# Substitutions at the interface between a nanobody and a bacterial toxin

Target, a bacterial toxin: MPAKGGGVRLTPRAEADLEEIWLYSFKTWSLEQADRYHTALVEAFRDLASGRKSGRAAEVRAGMFKYPVGSHMLYYRIAETGLIVIRILHRRMDVGLHL

Starting binder, a nanobody (VHH): EVQLVESGGGVVQPGRSLRLSCAASGFLLHLYDLHWVRQAPGKGLEWIGNIYYNGGTNYNPSLKSLVTISRDDSTNTLYLQMNSLRAEDTAIYYCARSVLFVDPSDIGYFDYWGKGTLVTVSS

This is the structural model for those sequences.
């Protein structure tokens, strides 16, 4: 449960990423696994937004951070309004071509 | 092309029950937090409650004995069940999607809204 403070926003591409990951996990494994992985991603958003976890600088862009969850890397920025998730990319993807 | 469309409003007699629907398109509603909000004539917006992505619900304390929020993931539809309706429940009822992990009372974090459905409670 968030205690207080800003929220988590996703860019349109990050929303598409999130949905694609859920659908892939559902099709590949199960509804339970897809929901569990979705929860892991959302809890990471929460932890990063609250400061309980911190990512590392993503040298591809100034002001961008990255944080690993499972087979994916979360790319995000911190704004006055809270956390902004930019992309959720599979770890083997070339981040320069996808950001 | 994210859309939320409310339906089920109309004129009902006091003491009756009514279920409102909110059809979502352009996103899977069970991956986000969804809210019901109402606005009575001449009043500000009043948050009714939400359903979190994981299925948990939270309600405005003044309304929690009168309302139930649920969803049907197979039809991508959110519901508001209202019981024991009173004249003061006359309002336009909206569904909305929020950014994750925000204070439900802060409607500035709601990123998509429906156009609303009017409920009139009168004899």
């Amino acid at each position: 449960m968030p205690a207080k403070g800003g929220g988590v926003r996703l860019t349109p591409r990050a929303e598409a990423d999130l949905e694609e990951i859920w659908l892939y996990s559902f099709k590949t494994w199960s509804l339970e696994q897809a929901d569990r992985y979705h929860t892991a991603l959302v809890e990471a958003f929460r932890d990063l937004a609250s400061g309980r976890k911190s990512g590392r600088a993503a040298e591809v862009r100034a002001g961008m951070f990255k944080y690993p969850v499972g087979s994916h890397m979360l790319y995000y920025r911190i704004a006055e309004t809270g956390l902004i998730v930019i992309r959720i990319l599979h770890r083997r993807m070339d981040v320069g071509l996808h950001l | 092309e994210v859309q939320l469309v409310e339906s089920g409003g109309g004129v009902v007699q006091p003491g009756r029950s009514l279920r409102l629907s909110c059809a979502a398109s352009g996103f899977l509603l069970h991956l986000y937090d969804l809210h019901w909000v109402r606005q009575a004539p001449g009043k500000g917006l009043e948050w009714i409650g939400n359903i979190y992505y994981n299925g948990g619900t939270n309600y405005n304390p003044s309304l929690k004995s009168l309302v139930t929020i649920s969803r049907d993931d197979s039809t991508n539809t959110l519901y508001l069940q209202m019981n024991s309706l009173r004249a003061e429940d006359t309002a336009i009822y909206y569904c909305a999607r929020s950014v994750l992990f925000v204070d439900p009372s802060d409607i500035g974090y709601f990123d998509y809204w429906g156009k609303g459905t009017l409920v009139t409670v009168s004899s």

The site spans a strand near the target's N terminus and an adjoining helical surface. In the starting model, the binder's CDR1 lies against target Glu15, Glu19, Trp22 and His38, while CDR2 meets His38 and Val42. CDR3 follows the target strand at Val8 and Arg9, reaches Val42 and Arg46, and forms a salt bridge to Glu15.

Residues are numbered sequentially along each chain, not by an antibody scheme. Every structure and every effect on binding described here is computed, not measured. Each trial modifies the current lead, the best design up to that point.

## CDR1 and CDR2 on the helical surface

Trial 1. After L31N, the predicted affinity for the target is lower. Binder Leu31 rests against target Trp22 and His38, and its backbone hydrogen-bonds to His38. The variant cannot be placed reliably, but a polar amide is probably a poorer partner than leucine for these rings.

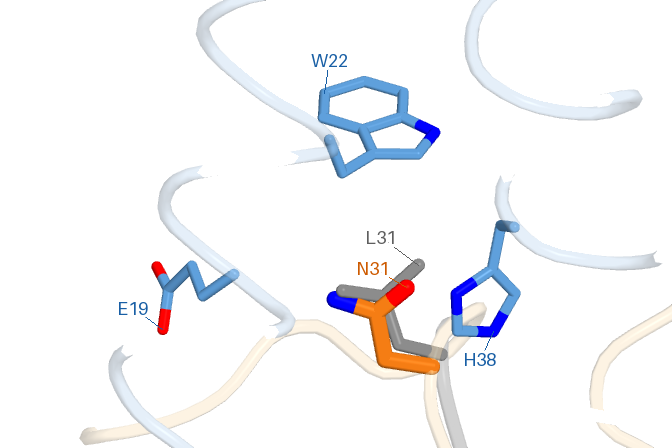
L31N overlaid on the earlier pose near target Glu19, Trp22 and His38, with the old side chain gray, the new one orange and target residues blue. Each close-up shows one of several predicted models, with close polar atoms joined by dashes; only those that persist from model to model count as bonds in the text.

Trial 2. The binder is altered by L31S, and its modelled grip loosens. Again, no dependable pose emerges. Serine is both small and polar, so the result supports the inference that target Trp22 and His38 favor nonpolar bulk at this position.

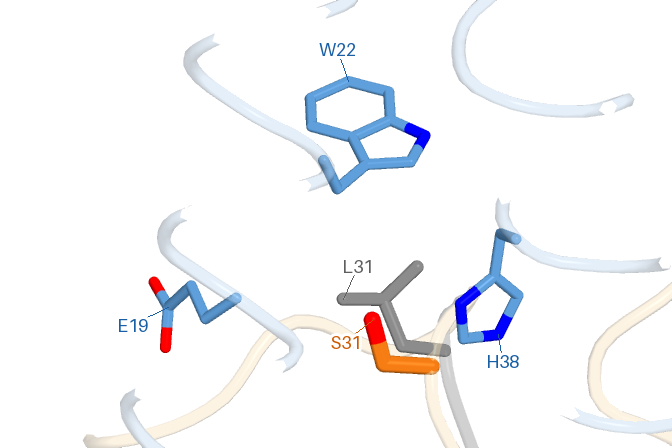
L31S overlaid on the earlier pose, with target Glu19, Trp22 and His38.

Trial 3. Y53I appears to impair predicted binding. Binder Tyr53 lies against target His38 and Val42, and the variant's placement is uncertain. Isoleucine is hydrophobic but lacks tyrosine's reach, flat ring and hydroxyl, any of which might matter here.

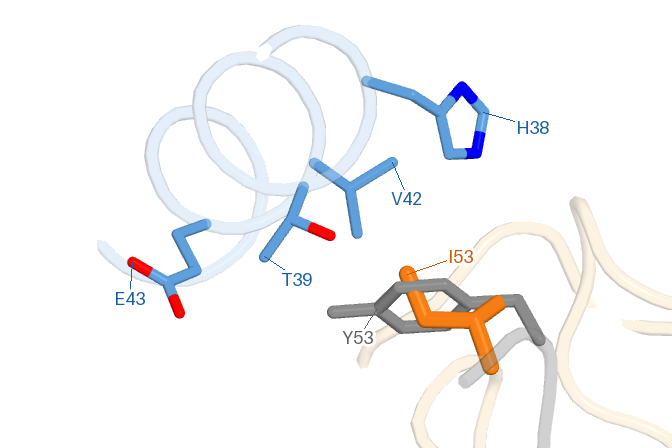
Y53I beside target His38, Thr39, Val42 and Glu43.

Trial 4. Under L28N, computed binding is better. Binder Leu28 packs against target Glu19 and Trp22, whereas Asn28 only grazes Glu15, Glu19 and His38. The pose shifts, however, and binder Phe101 gains contact with target Phe45. The benefit may therefore come from repositioning more than from any contact of the asparagine itself. This variant becomes the current lead.

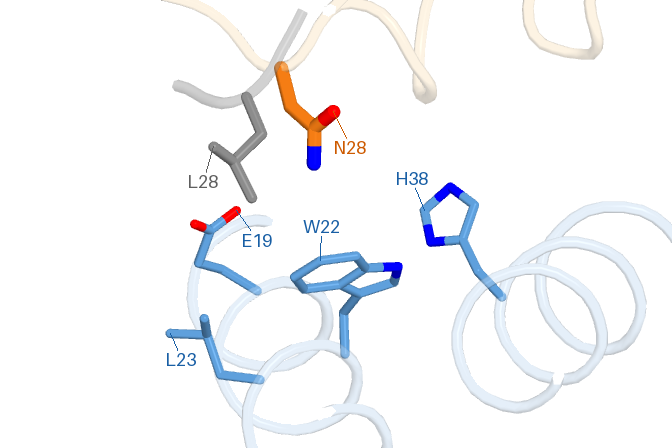
L28N with target Glu19, Trp22, Leu23 and His38.

## CDR3 and its neighboring loops

Trial 5. After F101Y/V102T/G108D, the predicted affinity is much lower. Binder Phe101 sits among target Val8, Val42, Phe45 and Arg46, while binder Val102 and Gly108 merely brush the target's N-terminal segment. The variant has no reliable pose. An added hydroxyl may be costly in the largely nonpolar surroundings of position 101, although the three effects cannot be separated.

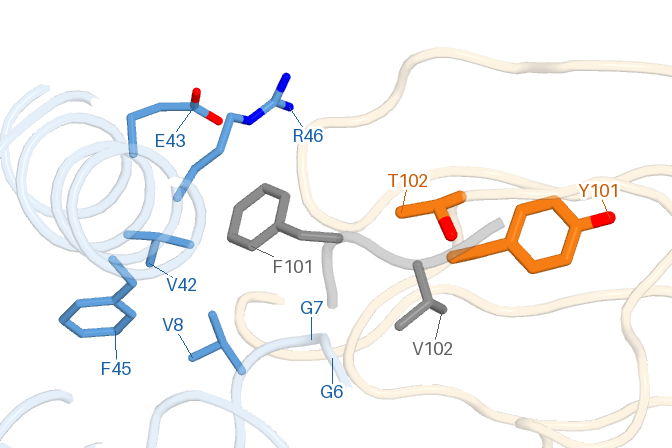
F101Y and V102T overlaid on the earlier pose, with target Gly6, Gly7, Val8, Val42, Phe45 and Arg46.

Trial 6. The binder is altered by N28I/Y32F/D103P, and its modelled grip tightens. Binder Ile28 packs against target Glu19, Trp22 and Leu23 and makes a backbone hydrogen bond to Glu19. Binder Phe32 still touches target Glu15 but gives up tyrosine's hydrogen bond to it. Position 103 has no persistent contact before or after.

As the pose shifts, binder His30 leaves target His38 to lie against Trp22 and hydrogen-bond to Asp35, and binder Leu31 exchanges target Glu15 for Glu19. A better-seated CDR1 is a plausible explanation, though no single substitution can be credited. All three are carried forward.

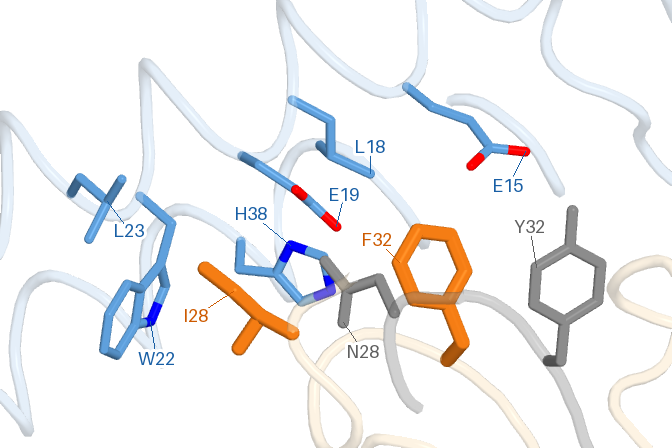
N28I and Y32F with target Glu15, Leu18, Glu19, Trp22, Leu23 and His38.

Trial 7. Y53T/F101M/Y109Q appears to impair predicted binding severely. Binder Tyr53 contacts target Thr39 and Val42 and hydrogen-bonds to Glu43, but the shorter Thr53 holds no lasting contact. Binder Met101 only skims target Arg46, giving up the ring's packing against Val8 and Val42. Binder Gln109 hydrogen-bonds to the backbone of target Gly6, and the shifted pose trades several other contacts, seemingly without making up for the lost aromatic packing.

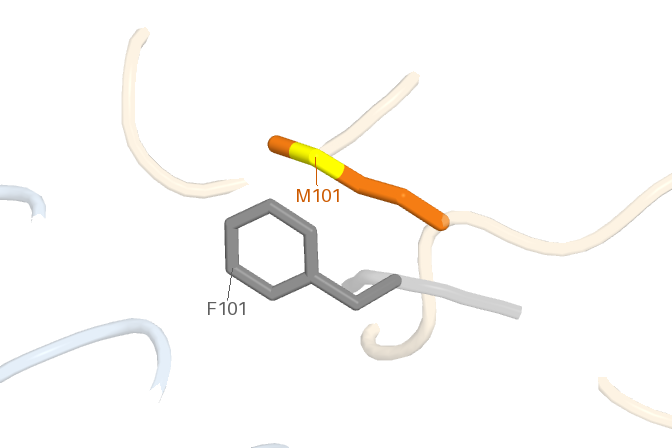
F101M with the old binder overlaid on the new pose, where no target residue is near enough to be drawn.

Trial 8. Under L100F, computed binding is better. Binder Leu100 engages the target through a main-chain hydrogen bond with Val8. Phe100 preserves that bond and adds side-chain packing against target Leu10, Val42 and Phe45, while binder Phe32 gains contact with target Glu19. The larger ring probably fills a hydrophobic space between strand and helix that leucine leaves open. The substitution joins the current lead.

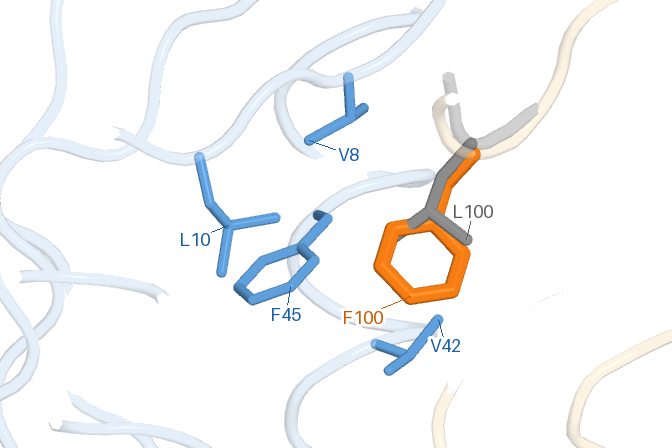
L100F with target Val8, Leu10, Val42 and Phe45.

## CDR1 beside target Glu15, Leu18 and Glu19

Trial 9. After L31Q/F32E/F101W, the predicted affinity is far lower. The variant cannot be positioned with confidence, so only the former contacts offer clues. Binder Phe32 lies against target Glu15, Leu18 and Glu19, where another carboxylate would likely be repelled. Glutamine also replaces a nonpolar partner of target Trp22, and tryptophan may be too large for the space by target Val8 and Val42.

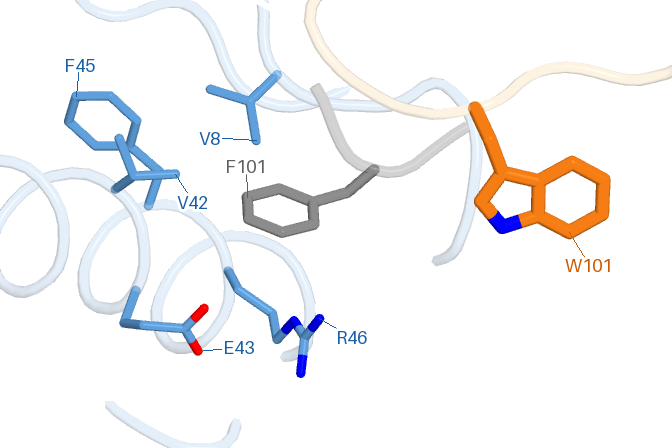
F101W overlaid on the earlier pose, with target Val8, Val42, Phe45 and Arg46.

Trial 10. The binder is altered by F32P, and its modelled grip loosens greatly. No trustworthy pose results. Proline removes the ring that covers target Glu15, Leu18 and Glu19. It also restricts the backbone and lacks an amide hydrogen, so it may distort CDR1.

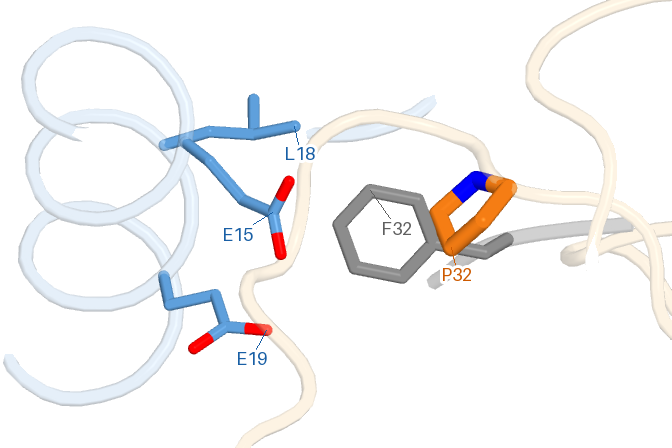
F32P overlaid on the earlier pose, with target Glu15, Leu18 and Glu19.

Trial 11. F32N appears to weaken predicted binding sharply. Binder Asn32 maintains none of the ring's contacts, and binder Phe100 loses its contact with target Phe45. Although this patch is acidic, it seems to favor a broad nonpolar partner, presumably because target Leu18 and the methylene groups of the glutamates form a packing surface.

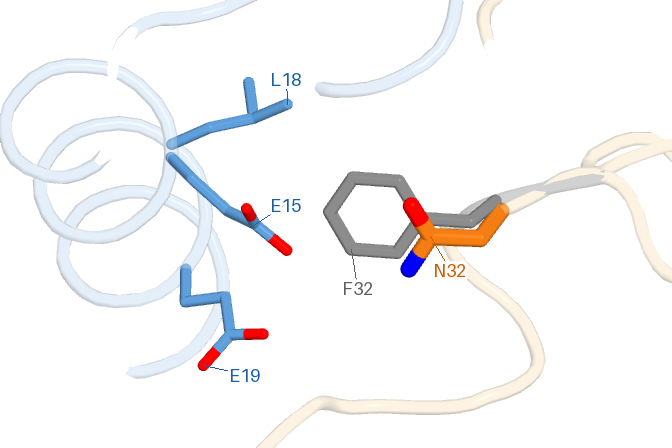
F32N with target Glu15, Leu18 and Glu19.

## The flanks of CDR3

Trial 12. Under Y109R, computed binding is much worse. Binder Tyr109 rests on target Gly6, whereas Arg109 hydrogen-bonds to the backbone of target Thr81. A flat ring may suit the exposed glycine backbone better than a flexible, charged chain, but this modest exchange does not explain so large a loss.

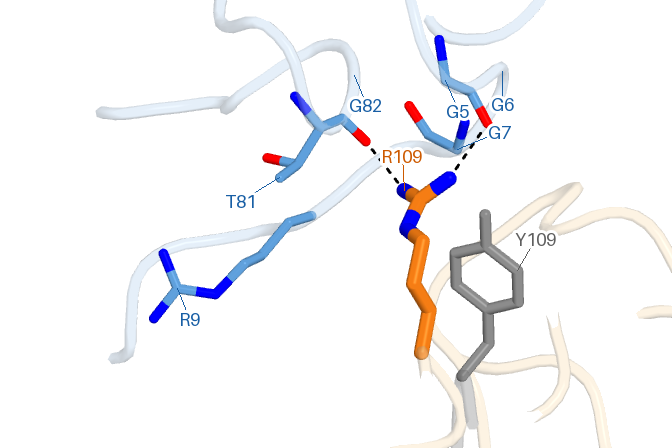
Y109R with target Gly5, Gly6, Gly7, Arg9 and Thr81.

Trial 13. After I28L/R97E/F101Y, the predicted affinity is much lower. The variant's pose is unresolved. Binder Arg97 forms a salt bridge with target Glu15, so reversing its charge probably turns attraction into repulsion. The other substitutions alter residues that contact target Trp22 and Val42, respectively. As in trial 5, F101Y accompanies a large loss without being isolated.

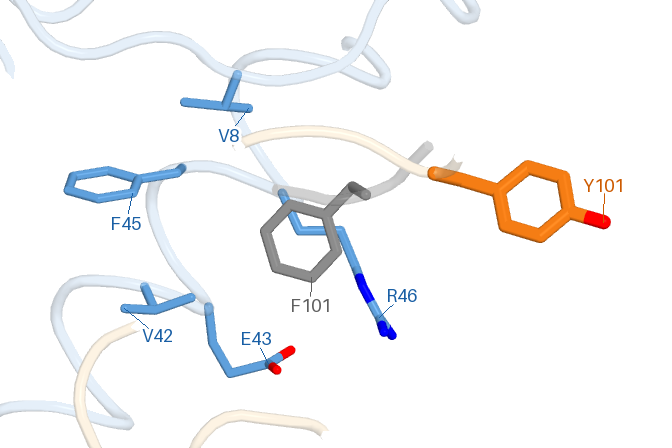
F101Y overlaid on the earlier pose, with target Val8, Val42, Phe45 and Arg46.

## The center and rim of the interface

Trial 14. The binder is altered by F32I/Y53F/Y109L, and its modelled grip loosens greatly. No reliable placement is found. The substitutions remove the binder rings lying on target Leu18 and Gly6, along with the hydroxyl that bonds to target Glu43. Every replacement is nonpolar, which suggests that hydrophobicity alone is not enough across these positions.

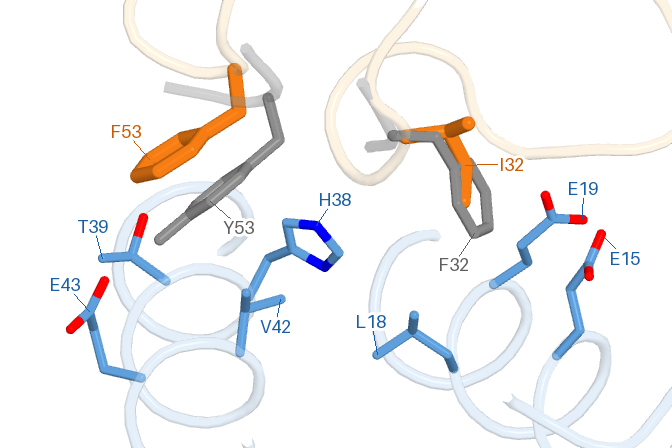
Y53F and F32I overlaid on the earlier pose, with target Glu15, Leu18, Glu19, Thr39, Val42 and Glu43.

Trial 15. G26F/L31Y/F100I appears to impair predicted binding severely. The new contacts are unknown because the pose is uncertain. Binder Gly26 lightly touches target Glu19, and binder Leu31 already lies against target Trp22 and His38, so larger rings could crowd CDR1. Isoleucine at position 100 may also fall short of target Leu10 and Phe45, as leucine does in the earlier lead.

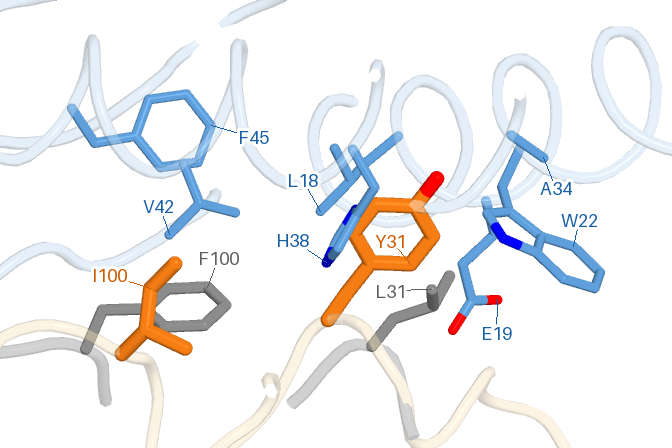
F100I and L31Y overlaid on the earlier pose, with target Glu19, Trp22, His38, Val42 and Phe45.

Trial 16. Under F27N, computed binding is far worse. Binder Phe27 makes only glancing contact with target Glu19, yet the variant has no dependable pose. Direct contacts do not account for this. An aromatic residue here often supports the fold of CDR1, so the effect may be structural.

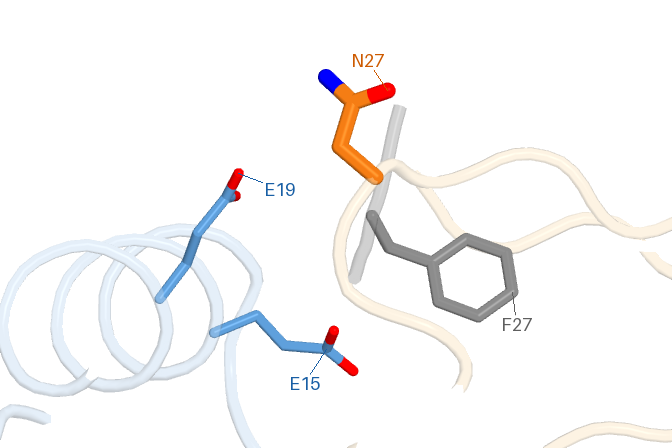
F27N near target Glu15 and Glu19.

Trial 17. After Y52E/V99S/V102T, the predicted affinity is much lower. Binder Val99 packs against target Arg9, whereas Ser99 only grazes Val8 and Arg9. Binder position 102 loses its faint contact with target Gly6 and Gly7, and position 52 has no stable contact in either form.

Binder Tyr53 and Phe100 gain some packing, but Ile28 loses its hydrogen bond to target Glu19, and Phe32 parts from target Leu18 and Glu19. The loss may thus involve CDR1 as well as the substituted positions.

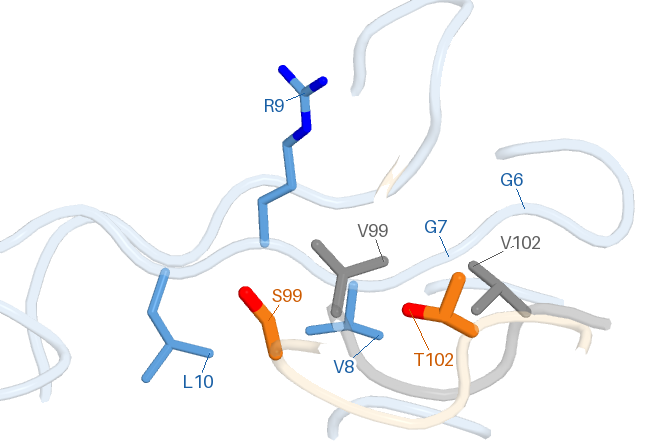
V99S and V102T with target Gly6, Gly7, Val8, Arg9 and Leu10.

Trial 18. The binder is altered by L31M/F32Y/Y53F, and its modelled grip is greatly loosened. Binder Met31 retains leucine's contacts and adds target Leu18. Binder Tyr32 trades its packing for a hydrogen bond to target Glu19, while binder Ile28 loses its own bond to that residue. Binder Phe53 gains target His38 but cannot hydrogen-bond to Glu43. These conservative changes seem to cost more than they add, though their individual shares are unknown.

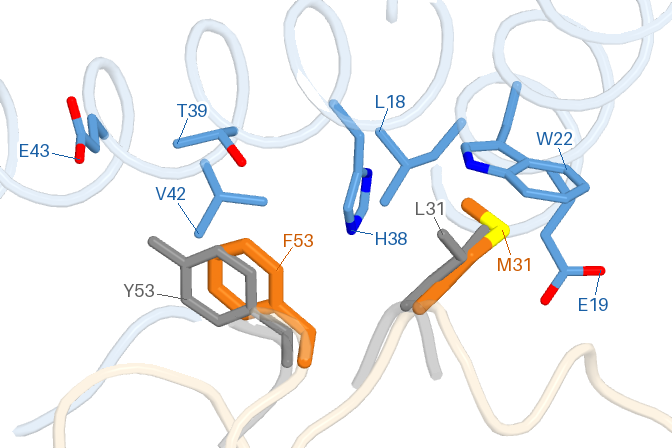
L31M and Y53F with target Leu18, Trp22, His38, Thr39, Val42 and Glu43.

## The complete interface

The best design is the lead from trial 8, which differs from the start by L28I/Y32F/L100F/D103P. It is predicted to bind far better than the starting nanobody, and its interface is modelled with confidence.

Final binder: EVQLVESGGGVVQPGRSLRLSCAASGFILHLFDLHWVRQAPGKGLEWIGNIYYNGGTNYNPSLKSLVTISRDDSTNTLYLQMNSLRAEDTAIYYCARSVFFVPPSDIGYFDYWGKGTLVTVSS

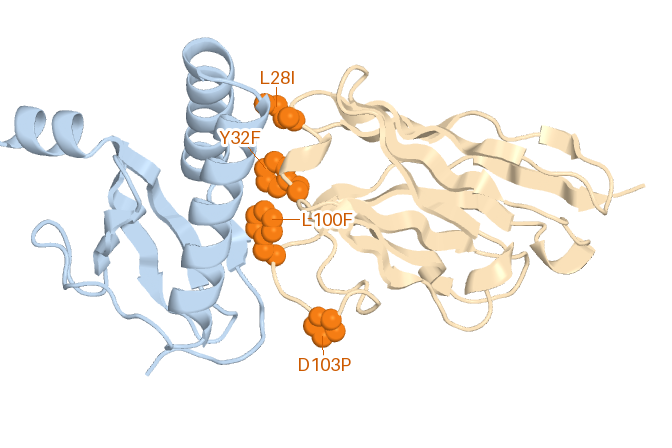
The final complex, with the target pale blue, the binder pale orange and the side chains that differ from the start shown as orange spheres.

The predictions favor nonpolar CDR1 side chains along the target's helical surface: leucine at binder position 31 against target Trp22 and His38, and phenylalanine at 32 across target Glu15, Leu18 and Glu19. Binder Ile28 and His30 extend this patch, although position 28 seems more permissive, since asparagine outperforms the original leucine.

Around target Val42, the predictions favor aromatic rings. Binder Phe100 has the clearest support, combining a backbone bond to target Val8 with packing against Leu10, Val42 and Phe45. Binder Phe101 and Tyr53 complete the cluster. The favored design also keeps polar links from binder Tyr53 to target Glu43 and from binder Arg97 to target Glu15, as well as binder Val99 against target Arg9, though none of these interactions is tested in isolation.

The predictions argue against small polar residues at binder position 31, asparagine or proline at 32, and isoleucine at 53. Acidic residues facing target Glu15 and replacements for binder Phe101 also look unfavorable, on the evidence of combined substitutions only. Binder Phe27 and Tyr109 are best retained, because a residue with little target contact can still matter greatly to predicted binding.